# Design review of a nanobody against a Cryobacterium thioredoxin family protein

The target was a thioredoxin family protein from Cryobacterium.

Target sequence: MTTIELLYIAGCPNSVQALIRLQRAVDNTMHSNTVITSTLIDSAETAGQVLFAGSPTILVDGVDLFPSDGRTSDLACRIYVTPNGMAGAPTQEQIEAALAAHG

Starting nanobody, numbered sequentially along the chain: QVQLQESGGGLVQPGGSLRLSCAASGFTLSNHDMYWVRQAPEKGLEWVSTIESRSGTKYYKDSVKGRFTVSRDNAKNTLYLQMNSLKPEDAAQYYCAKIGRGSGSDVYDLLSRGQGTQVTVSS

Computed backbone of the complex, before any changes:
């Protein structure tokens, strides 16, 4: 069983889009026993207790699916580099590729 | 008890307009980022619009920018989606939502949402 956790904050608009893309990516990578959990990060203390790198952060079995410059306790929106430029969430294709490489 | 109830859907011709409403109970709507999402039979769930909790800043999927307007009335605890210049590709079941606390194998299980309201575009 693979556990995927989406960490998000209020005020960053991309969390539902990221969840939708994540679900589609999981479906396309043949992870039939995958559970997705969403976790609201509502304080700097909570952000410091998890591997949070800005909203949204996607963890697969506790490991950031998109390695970044580092962990943060700041309640901030994350920037992803995508083929179409800077964005607030990765593309579905980026998530699929990252899930395949994780495995 | 968190409850969301969408209404205002219907059948319209291309170019027509509809205003969707989403009545919220069991929580204060302005304390949460709120979302409109939709699902068409041939497509999975699709993000449409976001309104931020405190600021009220509004975000839209590119294909609906300039045609759809999300808004809220905090006194009535109600979210709205004004849909203008409707196209056949906008036909879908529309849901208002917030991210819920939980886990699941389907994104529907991770959202606090209502039963949805159907928007049909064409005769």
């Amino acid at each position: 069983m693979t556990t995927i956790e989406l960490l998000y904050i209020a005020g960053c608009p991309n969390s539902v889009q990221a969840l939708i893309r994540l679900q589609r990516a999981v479906d396309n990578t043949m992870h039939s026993n995958t559970v997705i959990t969403s976790t609201l990060i509502d304080s700097a203390e909570t952000a410091g207790q998890v591997l949070f790198a800005g909203s949204p952060t996607i963890l697969v079995d506790g490991v950031d699916l998109f390695p970044s410059d580092g962990r943060t306790s700041d309640l901030a929106c994350r920037i992803y580099v995508t083929p179409n430029g800077m964005a607030g969430a990765p593309t579905q294709e980026q998530i699929e590729a990252a899930l395949a490489a994780h495995g | 008890q968190v409850q969301l109830q969408e209404s205002g859907g219907g059948l319209v011709q291309p170019g027509g307009s509809l205003r969707l409403s989403c009545a919220a109970s069991g929580f204060t709507l302005s304390n949460h980022d709120m979302y409109w999402v939709r699902q068409a039979p041939e497509k999975g769930l699709e993000w449409v619009s976001t309104i931020e909790s405190r600021s009220g800043t509004k975000y839209y999927k590119d294909s609906v920018k300039g045609r759809f307007t999300v808004s809220r009335d905090n006194a009535k605890n109600t979210l709205y989606l004004q849909m203008n210049s409707l196209k056949p590709e906008d036909a879908a079941q529309y849901y208002c939502a917030k991210i819920g606390r939980g886990s699941g194998s389907d994104v529907y299980d991770l959202l606090s949402r209502g039963q949805g309201t159907q928007v049909t575009v064409s005769s």

All structures and effects on binding described here are a computational model's estimates, and none was measured.

## CDR2 and the target loop around P13

Were the binder to take on Y59R, the predicted result would be a large loss of binding relative to the starting design, the first baseline. Y59, in CDR2, lay against target P13, whereas the mutant could not be placed reliably on the target. Aromatic rings pair well with proline, and a flexible, charged arginine probably could not replace that flat surface.

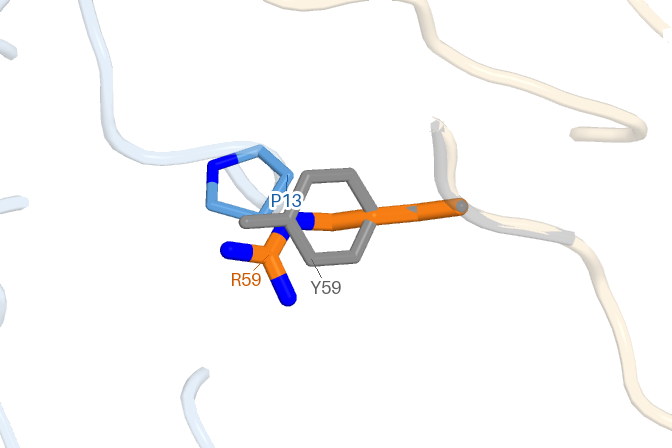
Y59R beside target P13, overlaid on the baseline pose, with the old side chain gray, the new one orange and the target blue. Only one of the repeated predictions is pictured each time, with dashes for its possible hydrogen bonds; a bond that most other predictions lack is treated as absent in the text.

The predicted consequence of combining Y59R with I99N was a large loss in complex formation. In the baseline, I99 of CDR3 nestled among target Y8, S15, V16 and L19. Asparagine would seem ill suited to that mostly nonpolar patch, but the mutant's pose was uncertain and Y59R had been damaging alone, so the cost of I99N remained unknown.

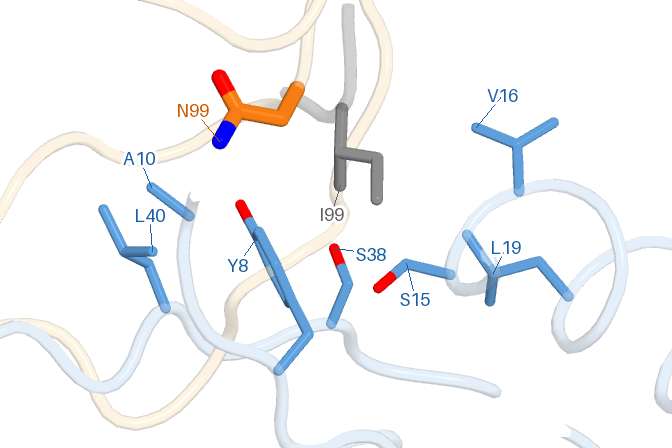
I99N overlaid on the baseline pose, near target Y8, S15, V16 and L19.

Following K58T, the target was predicted to be bound about as well as by the baseline. Neither lysine nor threonine at this CDR2 position kept up a contact with the target, which likely explains the indifference. The mutation was not carried forward.

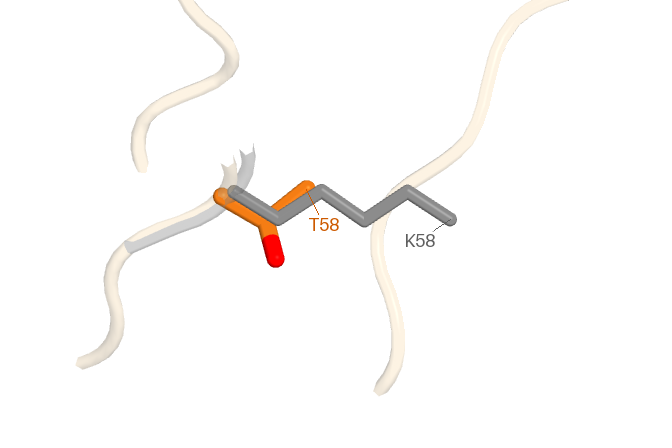
K58T, with no target residue near enough to be drawn.

## The CDRs across the target's loop, helix and strands

One would expect the mutant carrying Y35V, T50I, Y59V and S103T to bind far more weakly than the baseline. Binder Y35 in CDR1 had touched target V16, T50 and Y59 had met target P13, and S103 in CDR3 had rested on target T37. Isoleucine lacks the hydroxyl for T50's hydrogen bond to the P13 backbone, and the valines removed aromatic surface. Either change might explain why no dependable complex emerged.

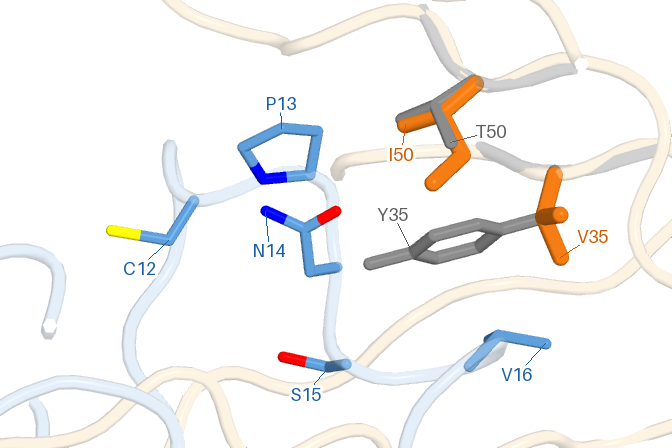
Y35V and T50I overlaid on the baseline pose, beside target C12 through V16.

Benchmarked against the baseline, the combination of S53V, G100T, S103Q and L110Q ranked lower for predicted binding. Binder S53 had only grazed target A10, while the G100 backbone had hydrogen-bonded to target S38, and S103 and L110 had covered target T37 and I36, respectively. A polar glutamine may have been a poor partner for I36, though the new contacts were unresolved.

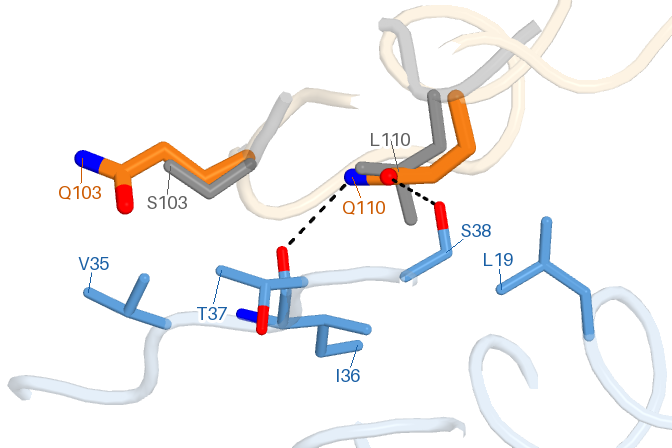
L110Q and S103Q near target L19 and V35 through S38.

Introducing D33I, Y35F, Y59V and I99L resulted in a large predicted loss of binding. D33 in CDR1 had touched target A10 and hydrogen-bonded to the backbone of target G11, a bond that an isoleucine side chain cannot make. The other mutations altered the partners of target V16, P13 and the patch around L19. Without a settled pose, no single cause stood out.

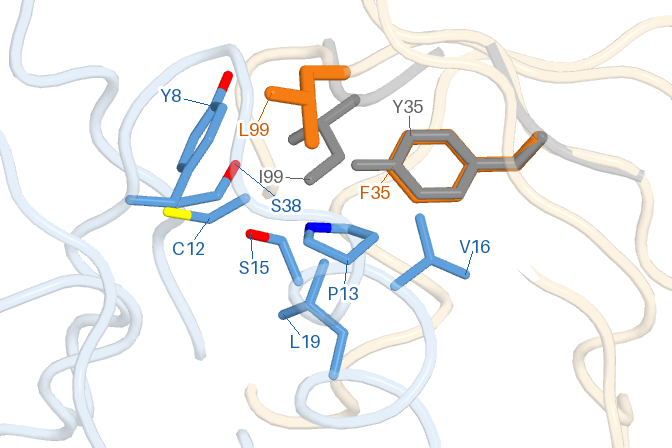
I99L and Y35F overlaid on the baseline pose, near target Y8, P13, V16 and L19.

For I99V, G102L, S103T and L110F together, the computed effect on complex formation was a large loss. These CDR3 residues had faced the target's helix and its I36 to S38 strand, which G102 only skimmed. Shrinking I99 while enlarging the others may have spoiled the fit, but the model gave no trustworthy arrangement to confirm it.

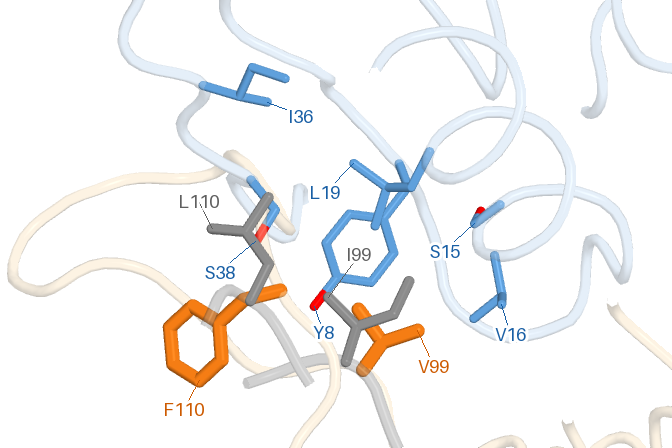
L110F and I99V overlaid on the baseline pose, near target Y8, V16, L19 and I36.

After E52D, the modelled binding was weaker than the baseline's. E52 in CDR2 had reached target G11, and the mutant had no well-defined position on the target. Aspartate keeps the charge but is a carbon shorter, suggesting that reach, or where the charge sat, mattered beside this loop.

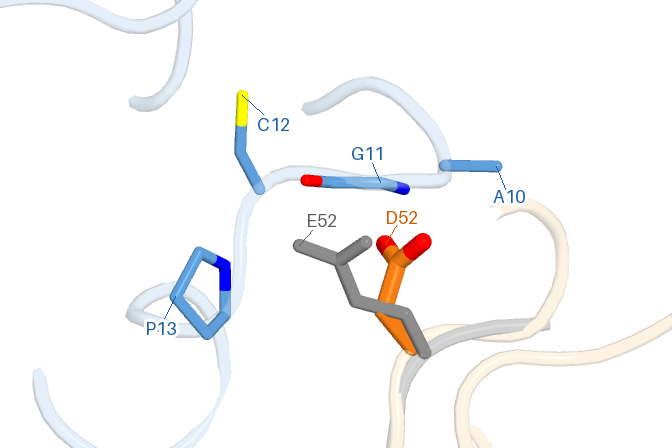
E52D overlaid on the baseline pose, beside target A10 through P13.

The mutant with Y59F, I99L, V107T and L110P was expected to bind more weakly than the baseline. V107 in CDR3 had leaned on target L19 and Q23, with its backbone hydrogen-bonded to Q23. Threonine added polarity there, proline may have distorted CDR3 near target I36, and the partners of target P13 and Y8 changed more subtly. The uncertain pose left these effects inseparable, and the starting design remained the baseline.

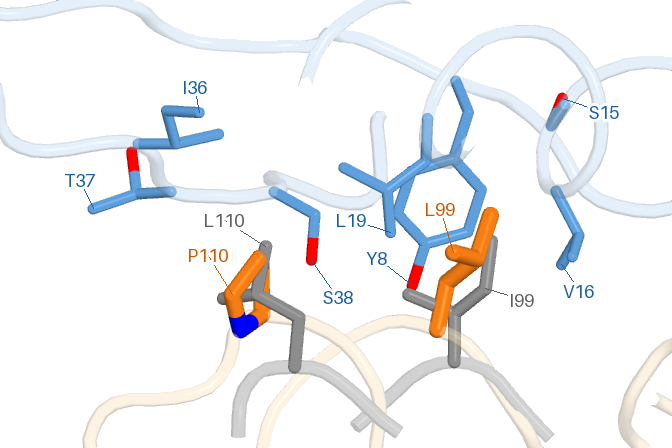
I99L and L110P near target Y8, V16, L19, I36 and S38.

## CDR3 at target Q23 and I36

Set against the baseline, D106S with V107I ranked higher for predicted binding. Binder residue 106 only brushed target Q23, before and after. I107 kept valine's contacts with target L19 and Q23 and also reached I20, although the backbone hydrogen bond to Q23 was no longer seen. Wider nonpolar coverage of the helix was a plausible cause, but removing the aspartate's charge could also have helped. Both mutations entered the baseline.

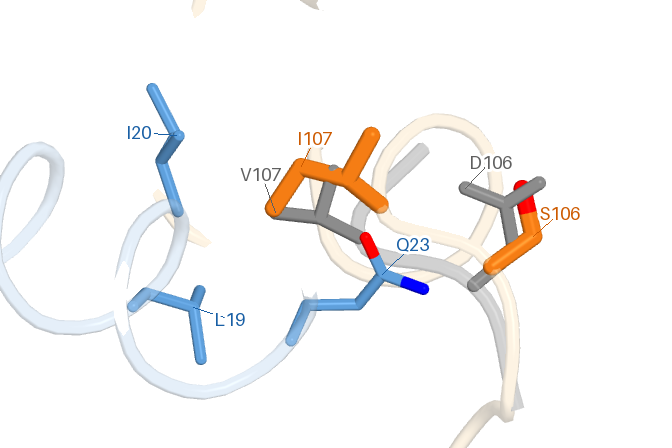
V107I and D106S beside target L19, I20 and Q23.

Were this baseline to take on I107Y, the predicted result would be a large loss of binding. Isoleucine had fitted against target L19, I20 and Q23, while the tyrosine mutant found no convincing placement. The site appeared to suit a medium-sized aliphatic side chain, with a long aromatic one probably too bulky.

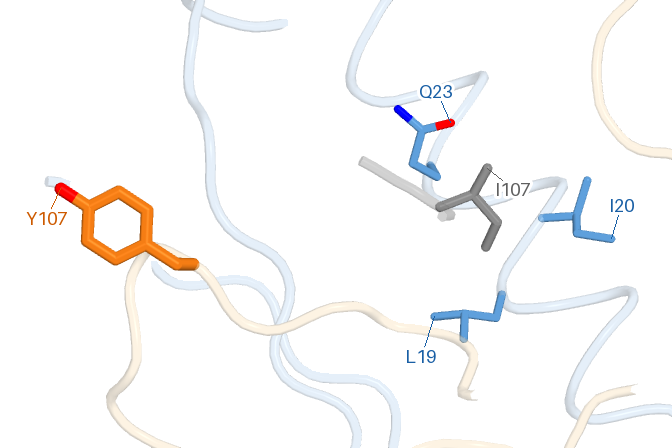
I107Y overlaid on the baseline pose, beside target L19, I20 and Q23.

The computed consequence of G104S for complex formation was a gain. Glycine and serine made the same backbone-to-backbone hydrogen bond with target I36, so the contacts did not explain the result. Serine may have restrained CDR3 in a shape suited to pairing with the target strand. G104S was carried forward.

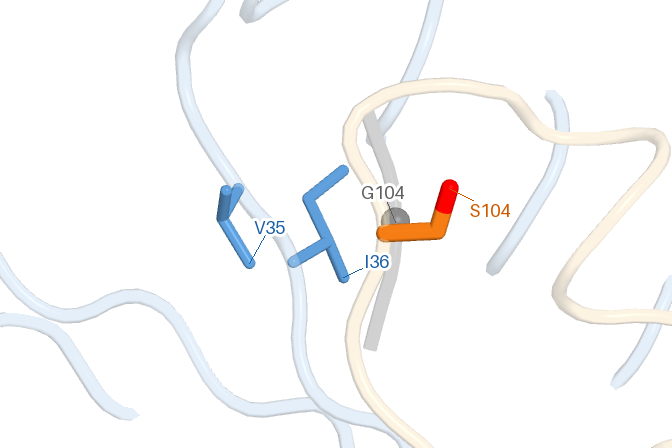
G104S beside target V35 and I36.

## The target's G11 loop and the strand from I36 to L40

Following Y35F, E52I, G100L and R101S, the target was predicted to be bound far better than by the baseline. F35 preserved the contact with target V16, and L100 the backbone hydrogen bond to target S38. I52 settled against target G11 and P13, which glutamate had only skirted in this baseline. Where R101 had rested on target L40, S101 hydrogen-bonded to the L40 backbone and to target Y8.

Elsewhere, binder I107 recovered the backbone bond to target Q23, and L110 gained contact with target S38. A nonpolar side chain at the loop and a small hydroxyl at the strands were plausible contributors, but neither was tested alone. All four mutations joined the baseline.

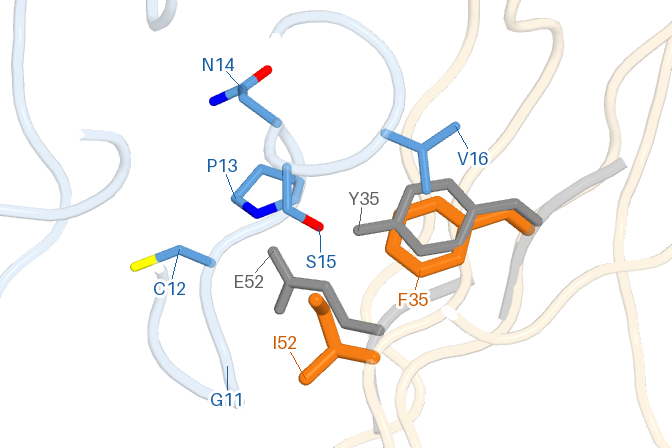
Y35F and E52I beside target G11 through V16.

One would expect D33H, F35Y, S101R and L110Y together to weaken binding greatly compared with the baseline. The mutant could not be positioned with any certainty. Restoring arginine removed the serine that had bonded to target Y8 and L40, and histidine put D33's bond to target G11 at risk. The tyrosines added a hydroxyl near target V16 and bulk where L110 had met target L19, I36 and S38. Any of these might have contributed.

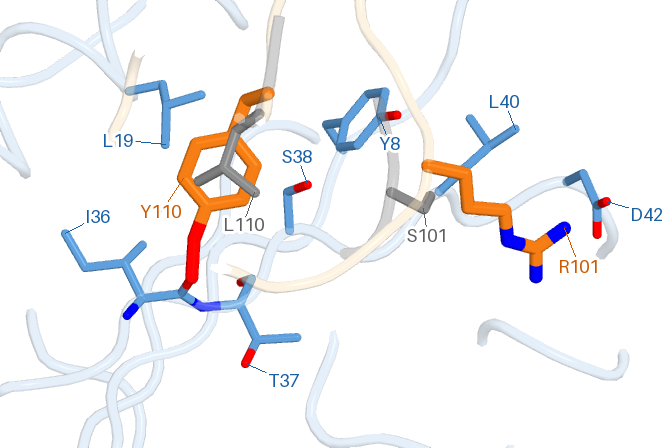
L110Y and S101R near target Y8, L19, I36, S38 and L40.

Compared with the baseline, S104M with L111V ranked far lower for predicted binding. M104 retained the backbone pairing with target I36, but V111 lost leucine's contact with target V16, and binder S105 no longer touched target N33. Valine was probably too short to reach the helix, while methionine may have shifted its CDR3 neighbors. Neither mutation was kept.

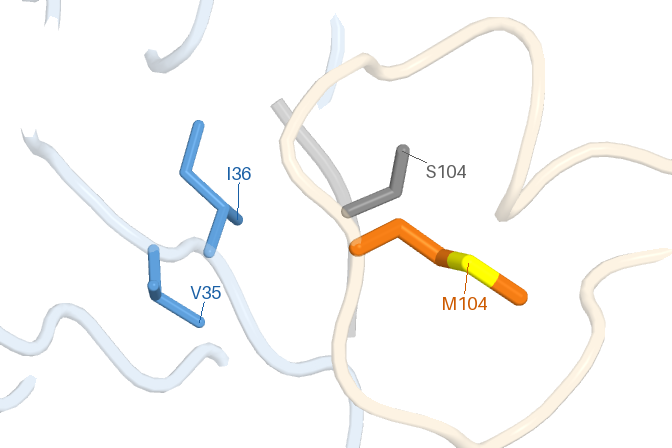
S104M beside target V35 and I36.

Adding T50W, I52N, S103M and S106Q to the baseline produced a large predicted loss of binding. The hydroxyls suited to bonding with the target P13 backbone and with target T37 were gone from binder positions 50 and 103, replaced by larger groups. Asparagine also removed I52's nonpolar surface at target G11 and P13, whereas S106 had hardly engaged target Q23. Lost bonds and crowding were reasonable suspects, though no clear binding mode was found.

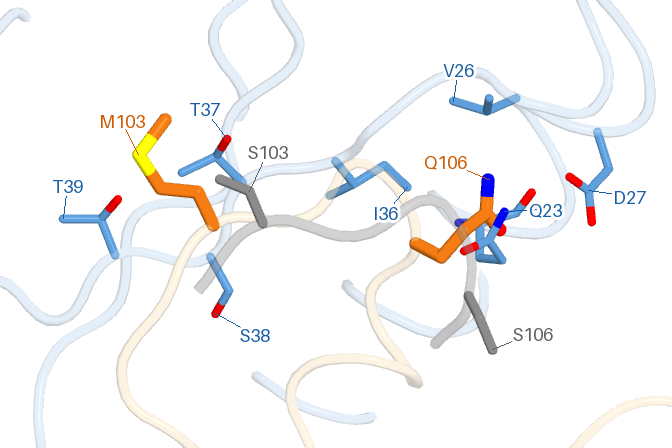
S103M and S106Q overlaid on the baseline pose, near target Q23, D27 and T37.

## The whole interface

The best design carried Y35F, E52I, G100L, R101S, G104S, D106S and V107I. It was predicted to bind far better than the starting nanobody, and its interface was modelled with confidence.

Final sequence: QVQLQESGGGLVQPGGSLRLSCAASGFTLSNHDMFWVRQAPEKGLEWVSTIISRSGTKYYKDSVKGRFTVSRDNAKNTLYLQMNSLKPEDAAQYYCAKILSGSSSSIYDLLSRGQGTQVTVSS

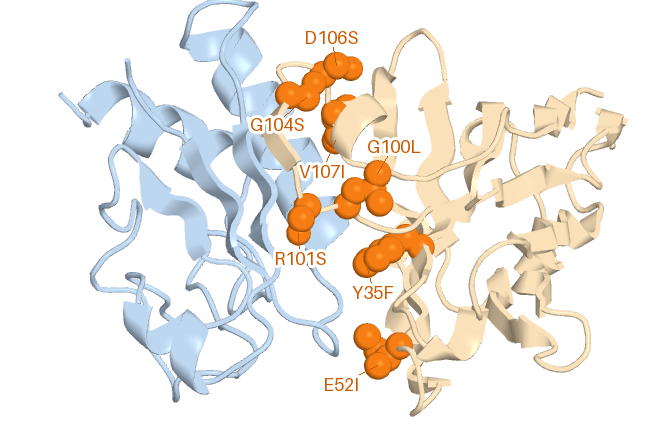
The final complex, with the target pale blue, the binder pale orange and the side chains that differ from the start as orange spheres.

At the target's G11 to P13 loop, the predictions favored a binder with an aromatic Y59 and a nonpolar I52, alongside D33 and T50 as hydrogen-bonding partners for the target backbone. Along the helix, they favored nonpolar cover from binder F35, I99, I107, L110 and L111. The framework took part too, with W47 against target Q17, L45 against target I20, and the K43 and L45 backbones bonded to target R24, although these positions were never varied.

Along the strands, the favored binder used its CDR3 backbone at 100, 102 and 104 to bond with target S38 and I36. It had serine rather than glycine at 104, and small hydroxyl side chains at 101 and 103 for target Y8, L40 and T37.

Single mutations argued against arginine at binder position 59, aspartate at 52 and tyrosine at 107. Less certainly, because the evidence came from combined mutations, the predictions favored leaving D33, I99, L110 and L111 intact and avoiding bulky side chains at 50 and at 101 through 104.